# Designing a helical minibinder for KhpA

An arginine, with a long oily stem and a charged tip, marks one edge of a helical patch on KhpA, an RNA-binding protein from Thermorudis. Leucines, isoleucines and alanines fill much of the patch, and more charged residues line another edge. Our binder is an 89-residue protein that meets this surface mainly with its second and third helices.

The target sequence, which may be one domain of the protein, is: MSGLIRYLASQLVERPDAIQIRSRRRGRAVIIRLSVAPDQLGKVIGREGRIARAMRTLLSIAAIRYGVHASLTIDDQIEPEQQPATEA

The starting binder is: SLEEEKERLKEKIKELKEAMKENEDDEVLEIFKKVAESLYEEVVELKAENKKAKKKNKKAKEKKIKKVLDELKAFLILLKLYLDYEKNQ

This is the structural model for those sequences.
């Protein structure tokens, strides 16, 4: 499921290498958290949430093939790689 | 126009159904077809309601029609990407 979500998001944003995905499985439930850069959030959400809603619908249907119930959370809470402090 | 976009999306649905033809027995793909068809039929119903609407309500109904068209468009884009993804697995 995470691979599908990564692929879909990668086709929507300008910088796909900044995408972060975290998943957790509880039995038959799979909880997927998709995080994108703040300036790309609108491309994944869409006006009035229509892209995110379509993505959740598609994911829930695709999850049938894997015997799971998938849920998708989308945000802009990117965990940055730690950079060495520089004296400015 | 809304009518031109509706016709374009109708053709896109036809194209995607043809692309799924090899997998006619696939329950998941059949559900995808039904969702796309349901959104399209909602557009058809809303357009019929708009034709009957009073002048003051037509703008609000046109906004609703565009909203559903945009949802259908987003779904079809994602469905195409899904089909491409599955082909490469």
């Amino acid at each position: 499921m995470s691979g599908l979500i990564r692929y879909l998001a990668s086709q929507l944003v300008e910088r796909p290498d900044a995408i972060q995905i975290r998943s957790r499985r509880r039995g038959r439930a799979v909880i997927i958290r998709l995080s994108v850069a703040p300036d790309q959030l609108g491309k994944v959400i869409g006006r009035e949430g229509r892209i995110a809603r379509a993505m959740r619908t598609l994911l829930s249907i695709a999850a049938i093939r894997y015997g799971v119930h998938a849920s998708l959370t989308i945000d802009d809470q990117i965990e940055p790689e730690q950079q060495p402090a520089t004296e400015a | 126009s809304l009518e031109e976009e509706k016709e374009r999306l109708k053709e896109k649905i036809k194209e995607l159904k043809e692309a799924m033809k090899e997998n006619e027995d696939d329950e998941v793909l059949e559900i995808f077809k039904k969702v796309a068809e349901s959104l399209y039929e909602e557009v058809v119903e809303l357009k019929a309601e708009n034709k009957k609407a009073k002048k003051k309500n037509k703008k609000a109904k046109e906004k609703k029609i565009k909203k559903v068209l945009d949802e259908l468009k987003a779904f079809l884009i994602l469905l195409k990407l899904y089909l491409d993804y599955e082909k490469n697995q």

All structures and binding effects here are computed, and none is measured. Each mutant is made from, and compared with, the best design so far, called the parent sequence.

## 1. Y82F

Does Y82F bring about stronger predicted binding than that of the parent sequence? No, binding weakens greatly. The binder's Tyr82, in helix 3, lies against the target's Leu4, Leu58 and Ala62 and hydrogen-bonds to its Arg65. Phenylalanine keeps the ring but lacks the hydroxyl, and the mutant has no reliable placement on the target. That hydrogen bond may matter in this particular sequence.

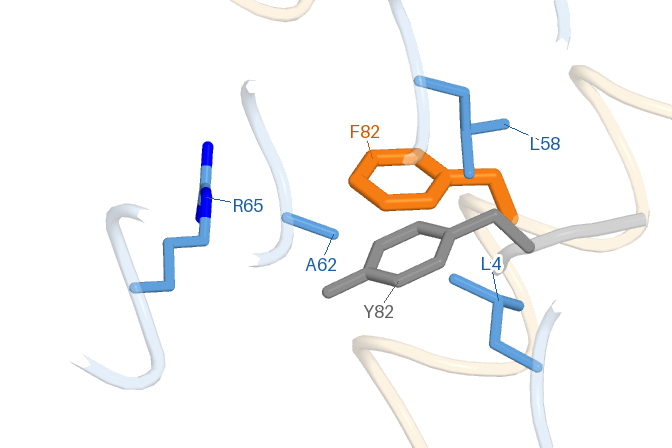
Y82F near target Leu4, Leu58, Ala62 and Arg65, with the old side chain gray, the new one orange and target residues blue. Each close-up shows one of several predicted models, with close polar atoms joined by dashes; the text counts only contacts that most of the models share.

## 2. V35Y, F75Y and L78Y

Is the mutant carrying V35Y, F75Y and L78Y a stronger predicted binder? No, far weaker. The binder's Val35, in helix 2, only grazes target Thr57 and Ile61. In helix 3, Phe75 rests on target Ala54, and Leu78 on Ala54 and Met55. With tyrosines at these positions, no dependable complex emerges. Added bulk and hydroxyl groups may suit this greasy surface poorly, but no single mutation can be blamed.

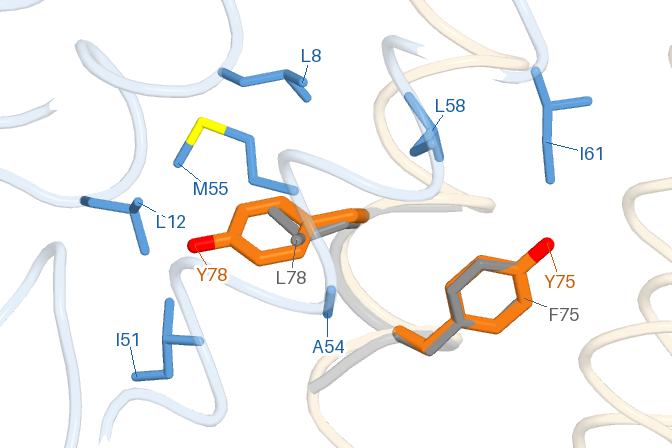
L78Y and F75Y near target Ile51, Ala54, Met55 and Leu58.

## 3. L81F

Is L81F expected to increase affinity for the target? No, a large decrease is expected. The binder's Leu81, in helix 3, nestles against target Tyr7, Leu8 and Gln11. Phenylalanine is also hydrophobic, yet leaves the binding mode uncertain. A wide, rigid ring probably fits this spot less well than a branched chain.

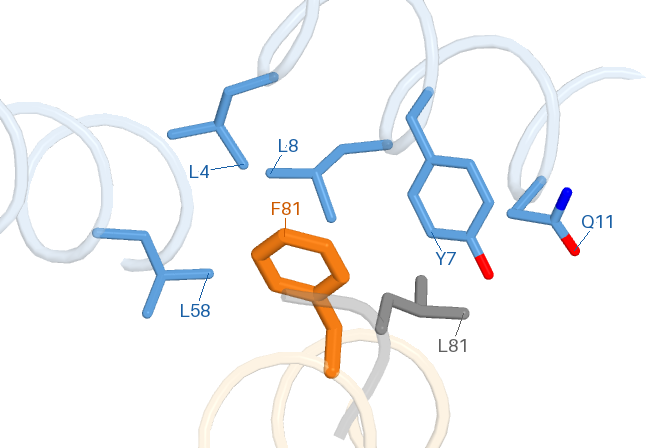
L81F near target Tyr7, Leu8 and Gln11.

## 4. D26Q, L29D and L79M

Do D26Q, L29D and L79M make a weaker or stronger partner in the model? Much weaker, it appears. The binder's Asp26, in a loop, forms a salt bridge with target Arg65, which neutral glutamine cannot do. Leu29 in helix 2 and Leu79 in helix 3 merely brush target Arg65 and Leu58, respectively. The mutant finds no convincing pose, perhaps through losing the bridge, perhaps because replacing the leucines disturbs the binder's own packing.

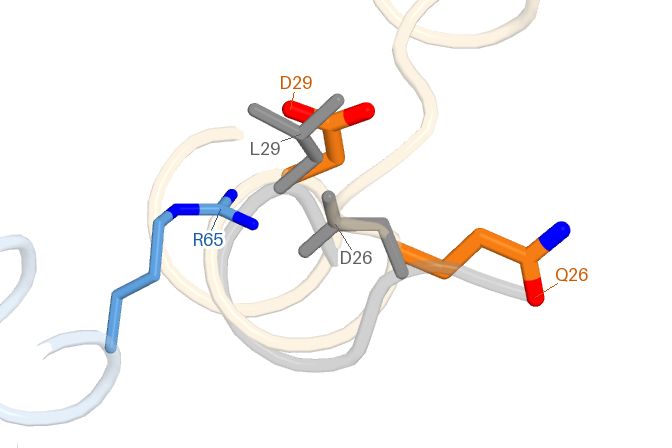
D26Q and L29D near target Arg65, overlaid on the parent's pose.

## 5. Y85I

Is predicted binding improved by Y85I? It appears not; it worsens sharply. The binder's Tyr85, late in helix 3, covers target Gly3, Leu4 and Tyr7 and hydrogen-bonds to the backbone of Leu4. The isoleucine mutant cannot be placed with confidence. Glycine leaves an open stretch of helix where a flat ring can lie, and isoleucine is probably too short to cover it.

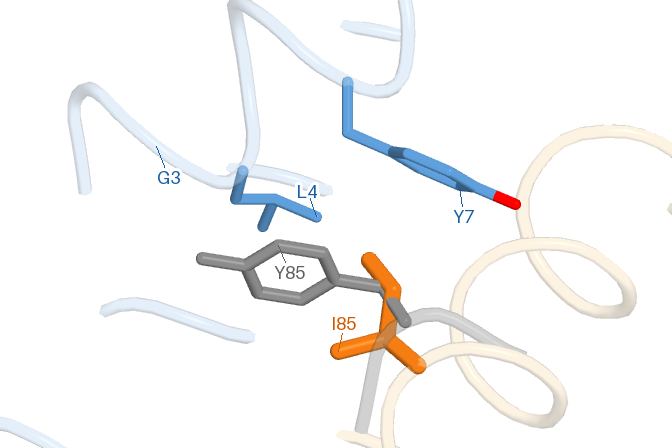
Y85I near target Gly3, Leu4 and Tyr7, overlaid on the parent's pose.

## 6. I31R

Is I31R harmful or helpful to the modelled complex? Helpful. The binder's Ile31, in helix 2, touches target Ile61, while arginine reaches both Ile61 and Ile64. The binder's Val35 also settles onto target Thr57. No new salt bridge appears, so the benefit plausibly comes from arginine's long hydrocarbon stem, which can pack while its tip stays in water. This mutant becomes the parent sequence.

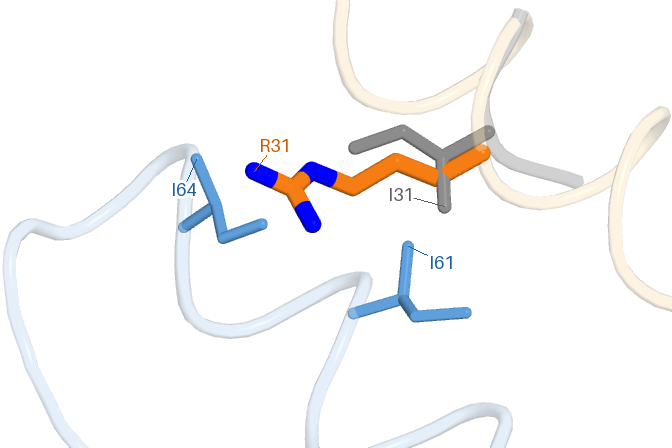
I31R near target Ile61 and Ile64.

## 7. F32L

Does F32L bring about stronger predicted binding? Yes, stronger binding results. The binder's Phe32, in helix 2, meets target Leu58, Ile61 and Ala62. Leucine keeps Leu58 and Ile61 but gives up Ala62, and the binder's Ala74 now packs against target Arg50. A smaller side chain may let the helices seat more comfortably. The parent sequence now carries I31R and F32L.

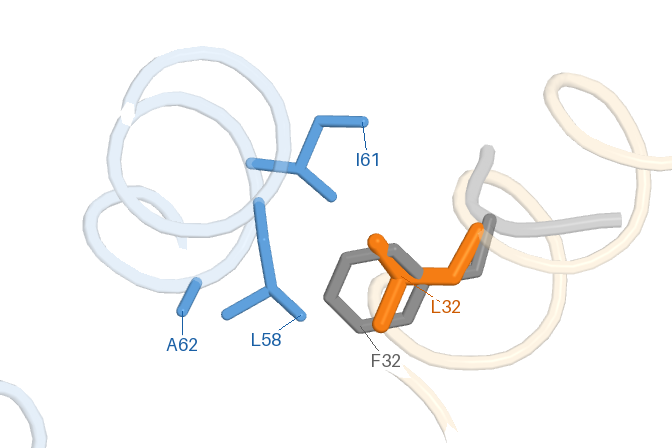
F32L near target Leu58, Ile61 and Ala62.

## 8. K67L, L81V and Y82L

Is the mutant with K67L, L81V and Y82L, all in helix 3, a stronger predicted binder? No, far weaker. The binder adopts a different pose. Leu67 loses the faint contact that lysine has with target Glu48. Val81 keeps target Leu8 but loses Tyr7 and Gln11. Leu82 keeps target Leu58 and trades Leu4 and Ala62 for Ile61. Shrinking neighboring side chains may loosen the hold on the target's first helix, though the effects cannot be separated.

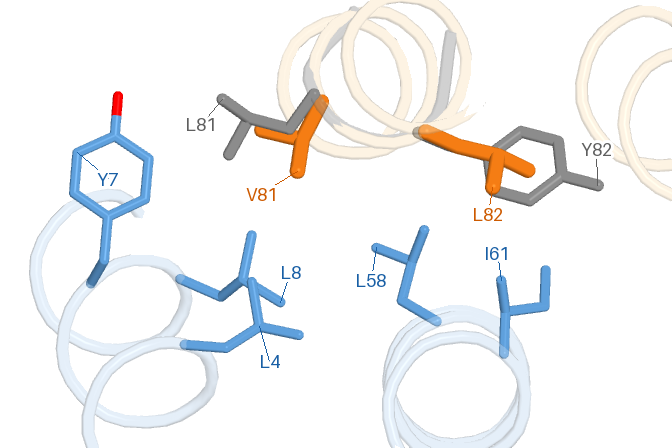
Y82L and L81V near target Leu4, Tyr7, Leu8, Leu58 and Ile61, with the old binder overlaid on the new pose.

## 9. R31F

Is R31F expected to increase affinity? No, a steep drop is expected. The binder's Arg31 lies along target Ile61 and Ile64, which might seem good company for phenylalanine, but the mutant yields no trustworthy pose. A rigid ring may be unable to follow the surface as an aliphatic chain does.

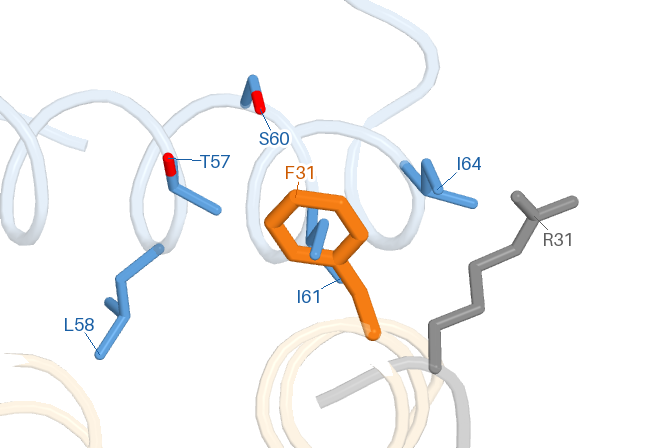
R31F near target Thr57, Ile61 and Ile64, overlaid on the parent's pose.

## 10. Y85W

Is the Y85W mutant a weaker or stronger partner in the model? Apparently neither. The binder's Trp85 covers target Gly3, Leu4 and Tyr7, as tyrosine does. The hydrogen bond to the Leu4 backbone disappears, while the binder's Glu86 gains a salt bridge with target Arg65. Set beside Y85I, this suggests that a broad ring matters more than the hydroxyl. The parent sequence keeps Tyr85.

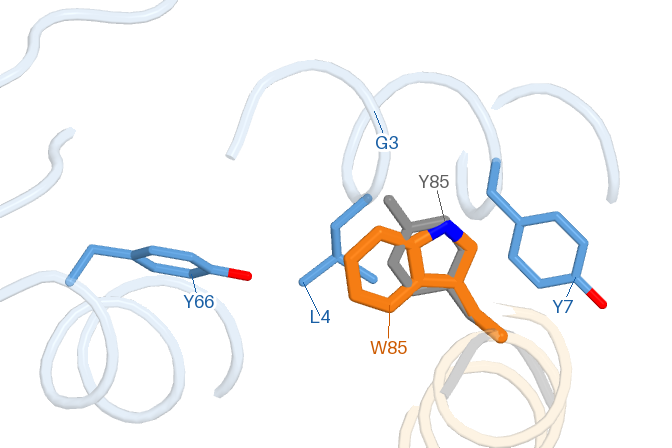
Y85W near target Gly3, Leu4, Tyr7 and Tyr66.

## 11. V28F

Is predicted binding improved by V28F? It appears not; it becomes much worse. The binder's Val28, in helix 2, fits among target Ile61, Ala62, Ile64 and Arg65. Phenylalanine loses Ile64, and the effects spread to helix 3. The binder's Phe75 gains target Thr57 and Leu58, and its Leu78 gains Leu58. However, its Tyr82 loses Leu58 and Ala62, and its Tyr85 loses the backbone hydrogen bond. The ring seems to act as a wedge where valine fits snugly.

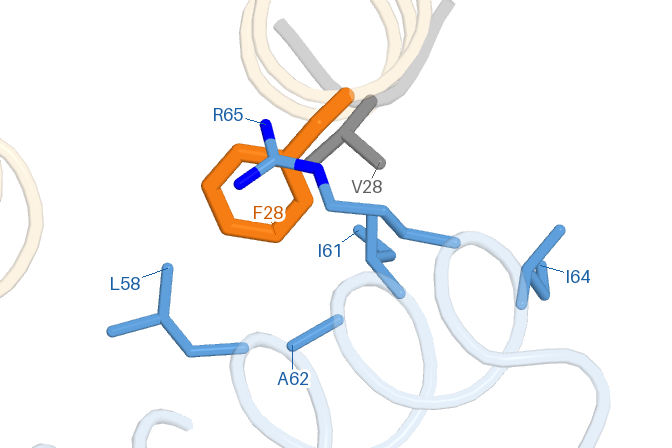
V28F near target Ile61, Ala62, Ile64 and Arg65.

## 12. R31Y

Is R31Y harmful or helpful to the modelled complex? Very harmful. The binder's arginine packs against target Ile61 and Ile64, whereas tyrosine leaves no well-defined complex. A polar tip does not rescue the ring, which supports the idea that aromatic shape is the trouble at this position.

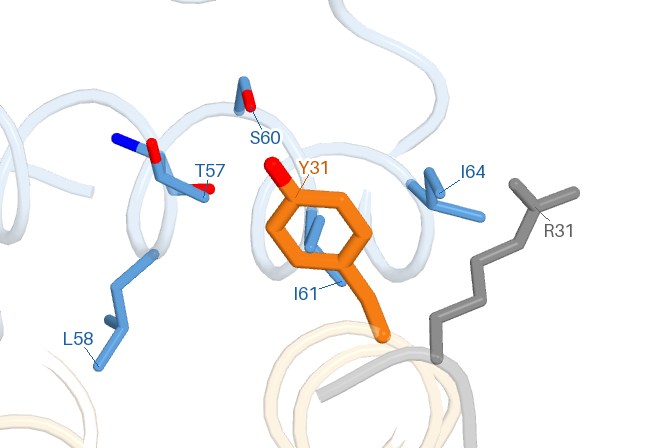
R31Y near target Thr57, Ile61 and Ile64, overlaid on the parent's pose.

## 13. D26Y, K67Q and Y85L

Do D26Y, K67Q and Y85L bring about stronger predicted binding? No, binding weakens greatly, and the pose is uncertain. The binder gives up the charge that pairs Asp26 with target Arg65, the lysine that skims target Glu48, and the ring over target Gly3, Leu4 and Tyr7. Y85I makes the lost ring a reasonable suspect, but the other mutations may contribute.

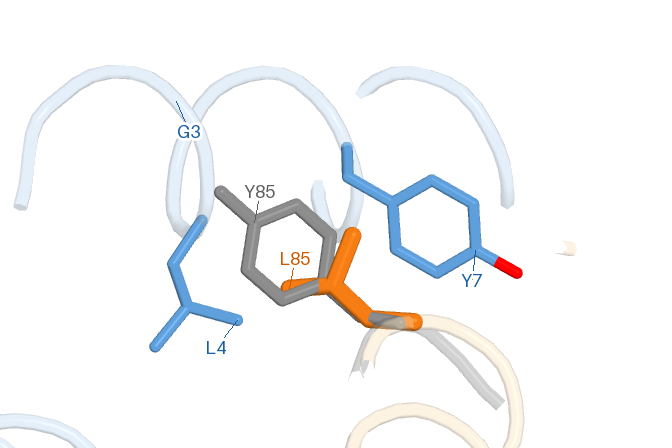
Y85L near target Gly3, Leu4 and Tyr7, overlaid on the parent's pose.

## 14. D70L

Is the D70L mutant a stronger predicted binder? No, about equivalent. The binder's Asp70, in helix 3, both packs against target Arg50 and forms a salt bridge with it. Leucine keeps only the packing. Exposed salt bridges often contribute little because water competes for both charges, which may apply here. The parent sequence retains Asp70.

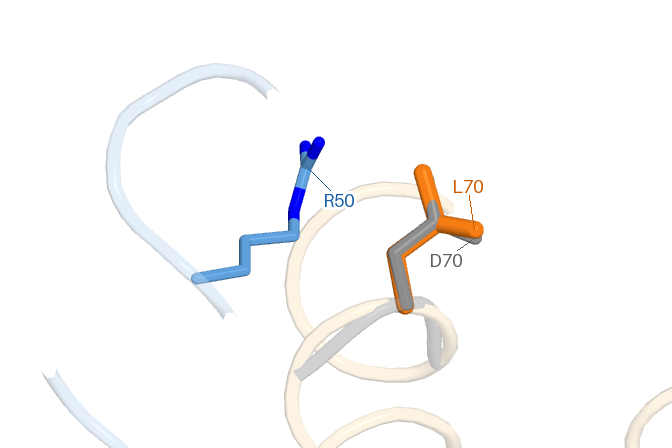
D70L beside target Arg50.

## 15. E42K

Is E42K expected to increase affinity? No, little change is expected. Neither glutamate nor lysine at this position in the binder's helix 2 makes lasting contact with the target, which likely explains why reversing the charge is tolerated. The mutation is not kept.

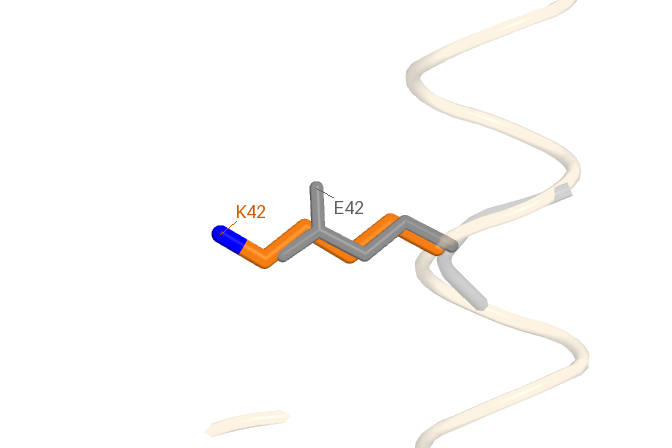
E42K, with no target residue close enough to be drawn.

## 16. L81D

Is the L81D mutant a weaker or stronger partner in the model? Weaker, it appears. The binder's Asp81 still touches target Gln11 but loses leucine's contacts with Tyr7 and Leu8. A short, charged side chain is probably a poor cover for these hydrophobic neighbors.

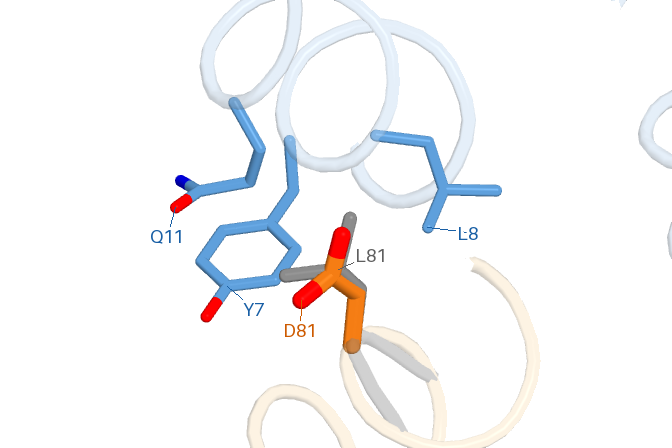
L81D near target Tyr7, Leu8 and Gln11.

## 17. L29Y, L78I and Y82F

Is predicted binding improved by L29Y, L78I and Y82F together? It appears so. The binder's Tyr29 lightly touches target Arg65, where leucine has no steady contact in the parent sequence. Ile78 keeps target Ala54 and Met55 and adds Leu58, while Phe82 keeps Leu4 and Leu58 but loses Ala62. The binder's Glu86 gains a salt bridge with target Arg65, and its Tyr85 loses the backbone hydrogen bond.

Recall that Y82F alone is very damaging in the starting design. By now, though, Tyr82 no longer hydrogen-bonds to target Arg65, so its hydroxyl may be dispensable. None of these mutations can take the credit alone, and all three enter the parent sequence.

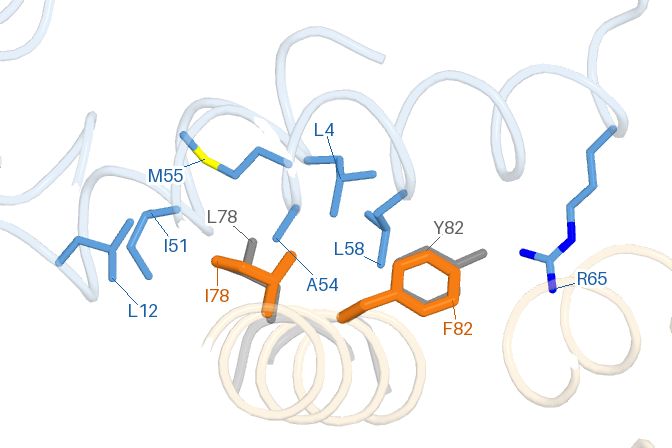
L78I and Y82F near target Leu4, Ala54, Met55, Leu58 and Arg65.

## 18. N57K, K61T and I78L

Are N57K, K61T and I78L harmful or helpful to the modelled complex? Very harmful. The binder's positions 57 and 61, in helix 3, have no steady target contact before or after. The restored Leu78 keeps target Met55 but exchanges Ala54 and Leu58 for Leu8 and Leu12, and the pose shifts. The binder's Met20 now meets target Ile61 and Arg65, and its Tyr29 meets Ile61. Meanwhile, its Asp26 loses the salt bridge to Arg65, and its Val28 loses Ala62 and Arg65. Leucine serves at position 78 in earlier parents, so its effect may depend on context, or the distant mutations may alter the helix.

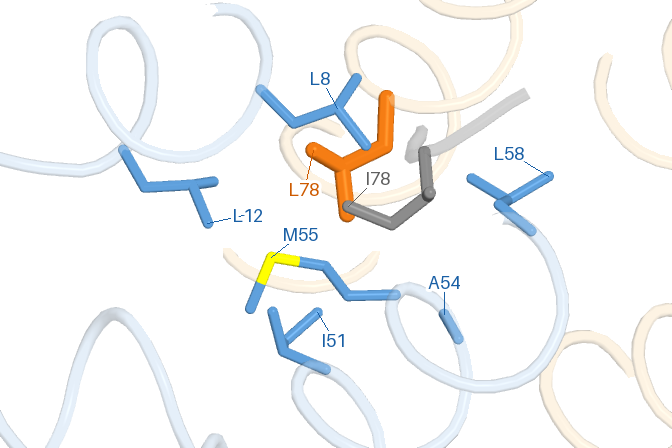
I78L near target Leu8, Leu12, Ala54, Met55 and Leu58.

## 19. L81K

Does L81K bring about stronger predicted binding? No, binding weakens greatly. The binder's Leu81 now rests on target Leu8 and Gln11, and with lysine there the complex has no reliable pose. Since aspartate also does poorly, this partly hydrophobic spot seems to resist charge of either sign.

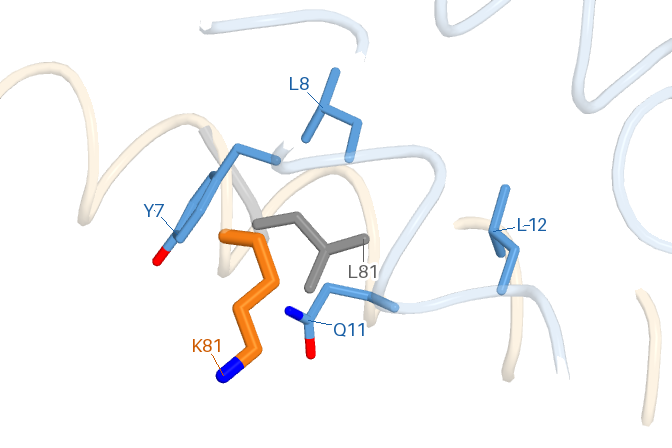
L81K near target Tyr7, Leu8, Gln11 and Leu12.

## What this target wants from a binder

The best design is the mutant from step 17, which carries L29Y, I31R, F32L, L78I and Y82F relative to the start. It is predicted to bind far better than the starting design, with a confidently modelled interface.

Its sequence is: SLEEEKERLKEKIKELKEAMKENEDDEVYERLKKVAESLYEEVVELKAENKKAKKKNKKAKEKKIKKVLDELKAFLIILKLFLDYEKNQ

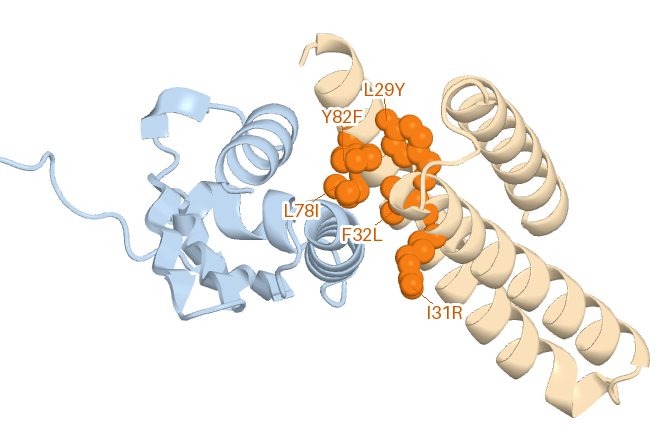
The whole final complex, with the target pale blue, the binder pale orange and side chains that differ from the start as orange spheres.

On the binder's helix 2, the predictions favor aliphatic packing around target Ile61. That means a small valine at 28, leucine at 32 and the long, flexible arginine at 31, which also reaches target Ile64.

On helix 3, they favor a hydrophobic stripe. Phe75 and Ile78 sit over target Ala54, with Ile78 extending to Met55 and Leu58. Leucine at 81 covers target Leu8, and a ring at 82 spans target Leu4 and Leu58, with the choice of tyrosine or phenylalanine depending on the surrounding sequence. Position 85 calls for a broad aromatic, tyrosine or tryptophan, over target Gly3, Leu4 and Tyr7.

At the rim, the best model pairs the binder's acids with the target's arginines: Asp26 and Glu86 with Arg65, Asp70 with Arg50, and Glu71 with Arg53. The charge at 70 is replaceable, while Asp26 is only ever changed alongside other residues, so its own worth is uncertain.

The predictions argue against phenylalanine at 28 or 81, aromatic rings at 31, charge at 81 and an aliphatic side chain at 85. Across this site, they favor matching each side chain's shape to its spot over simply adding hydrophobic bulk.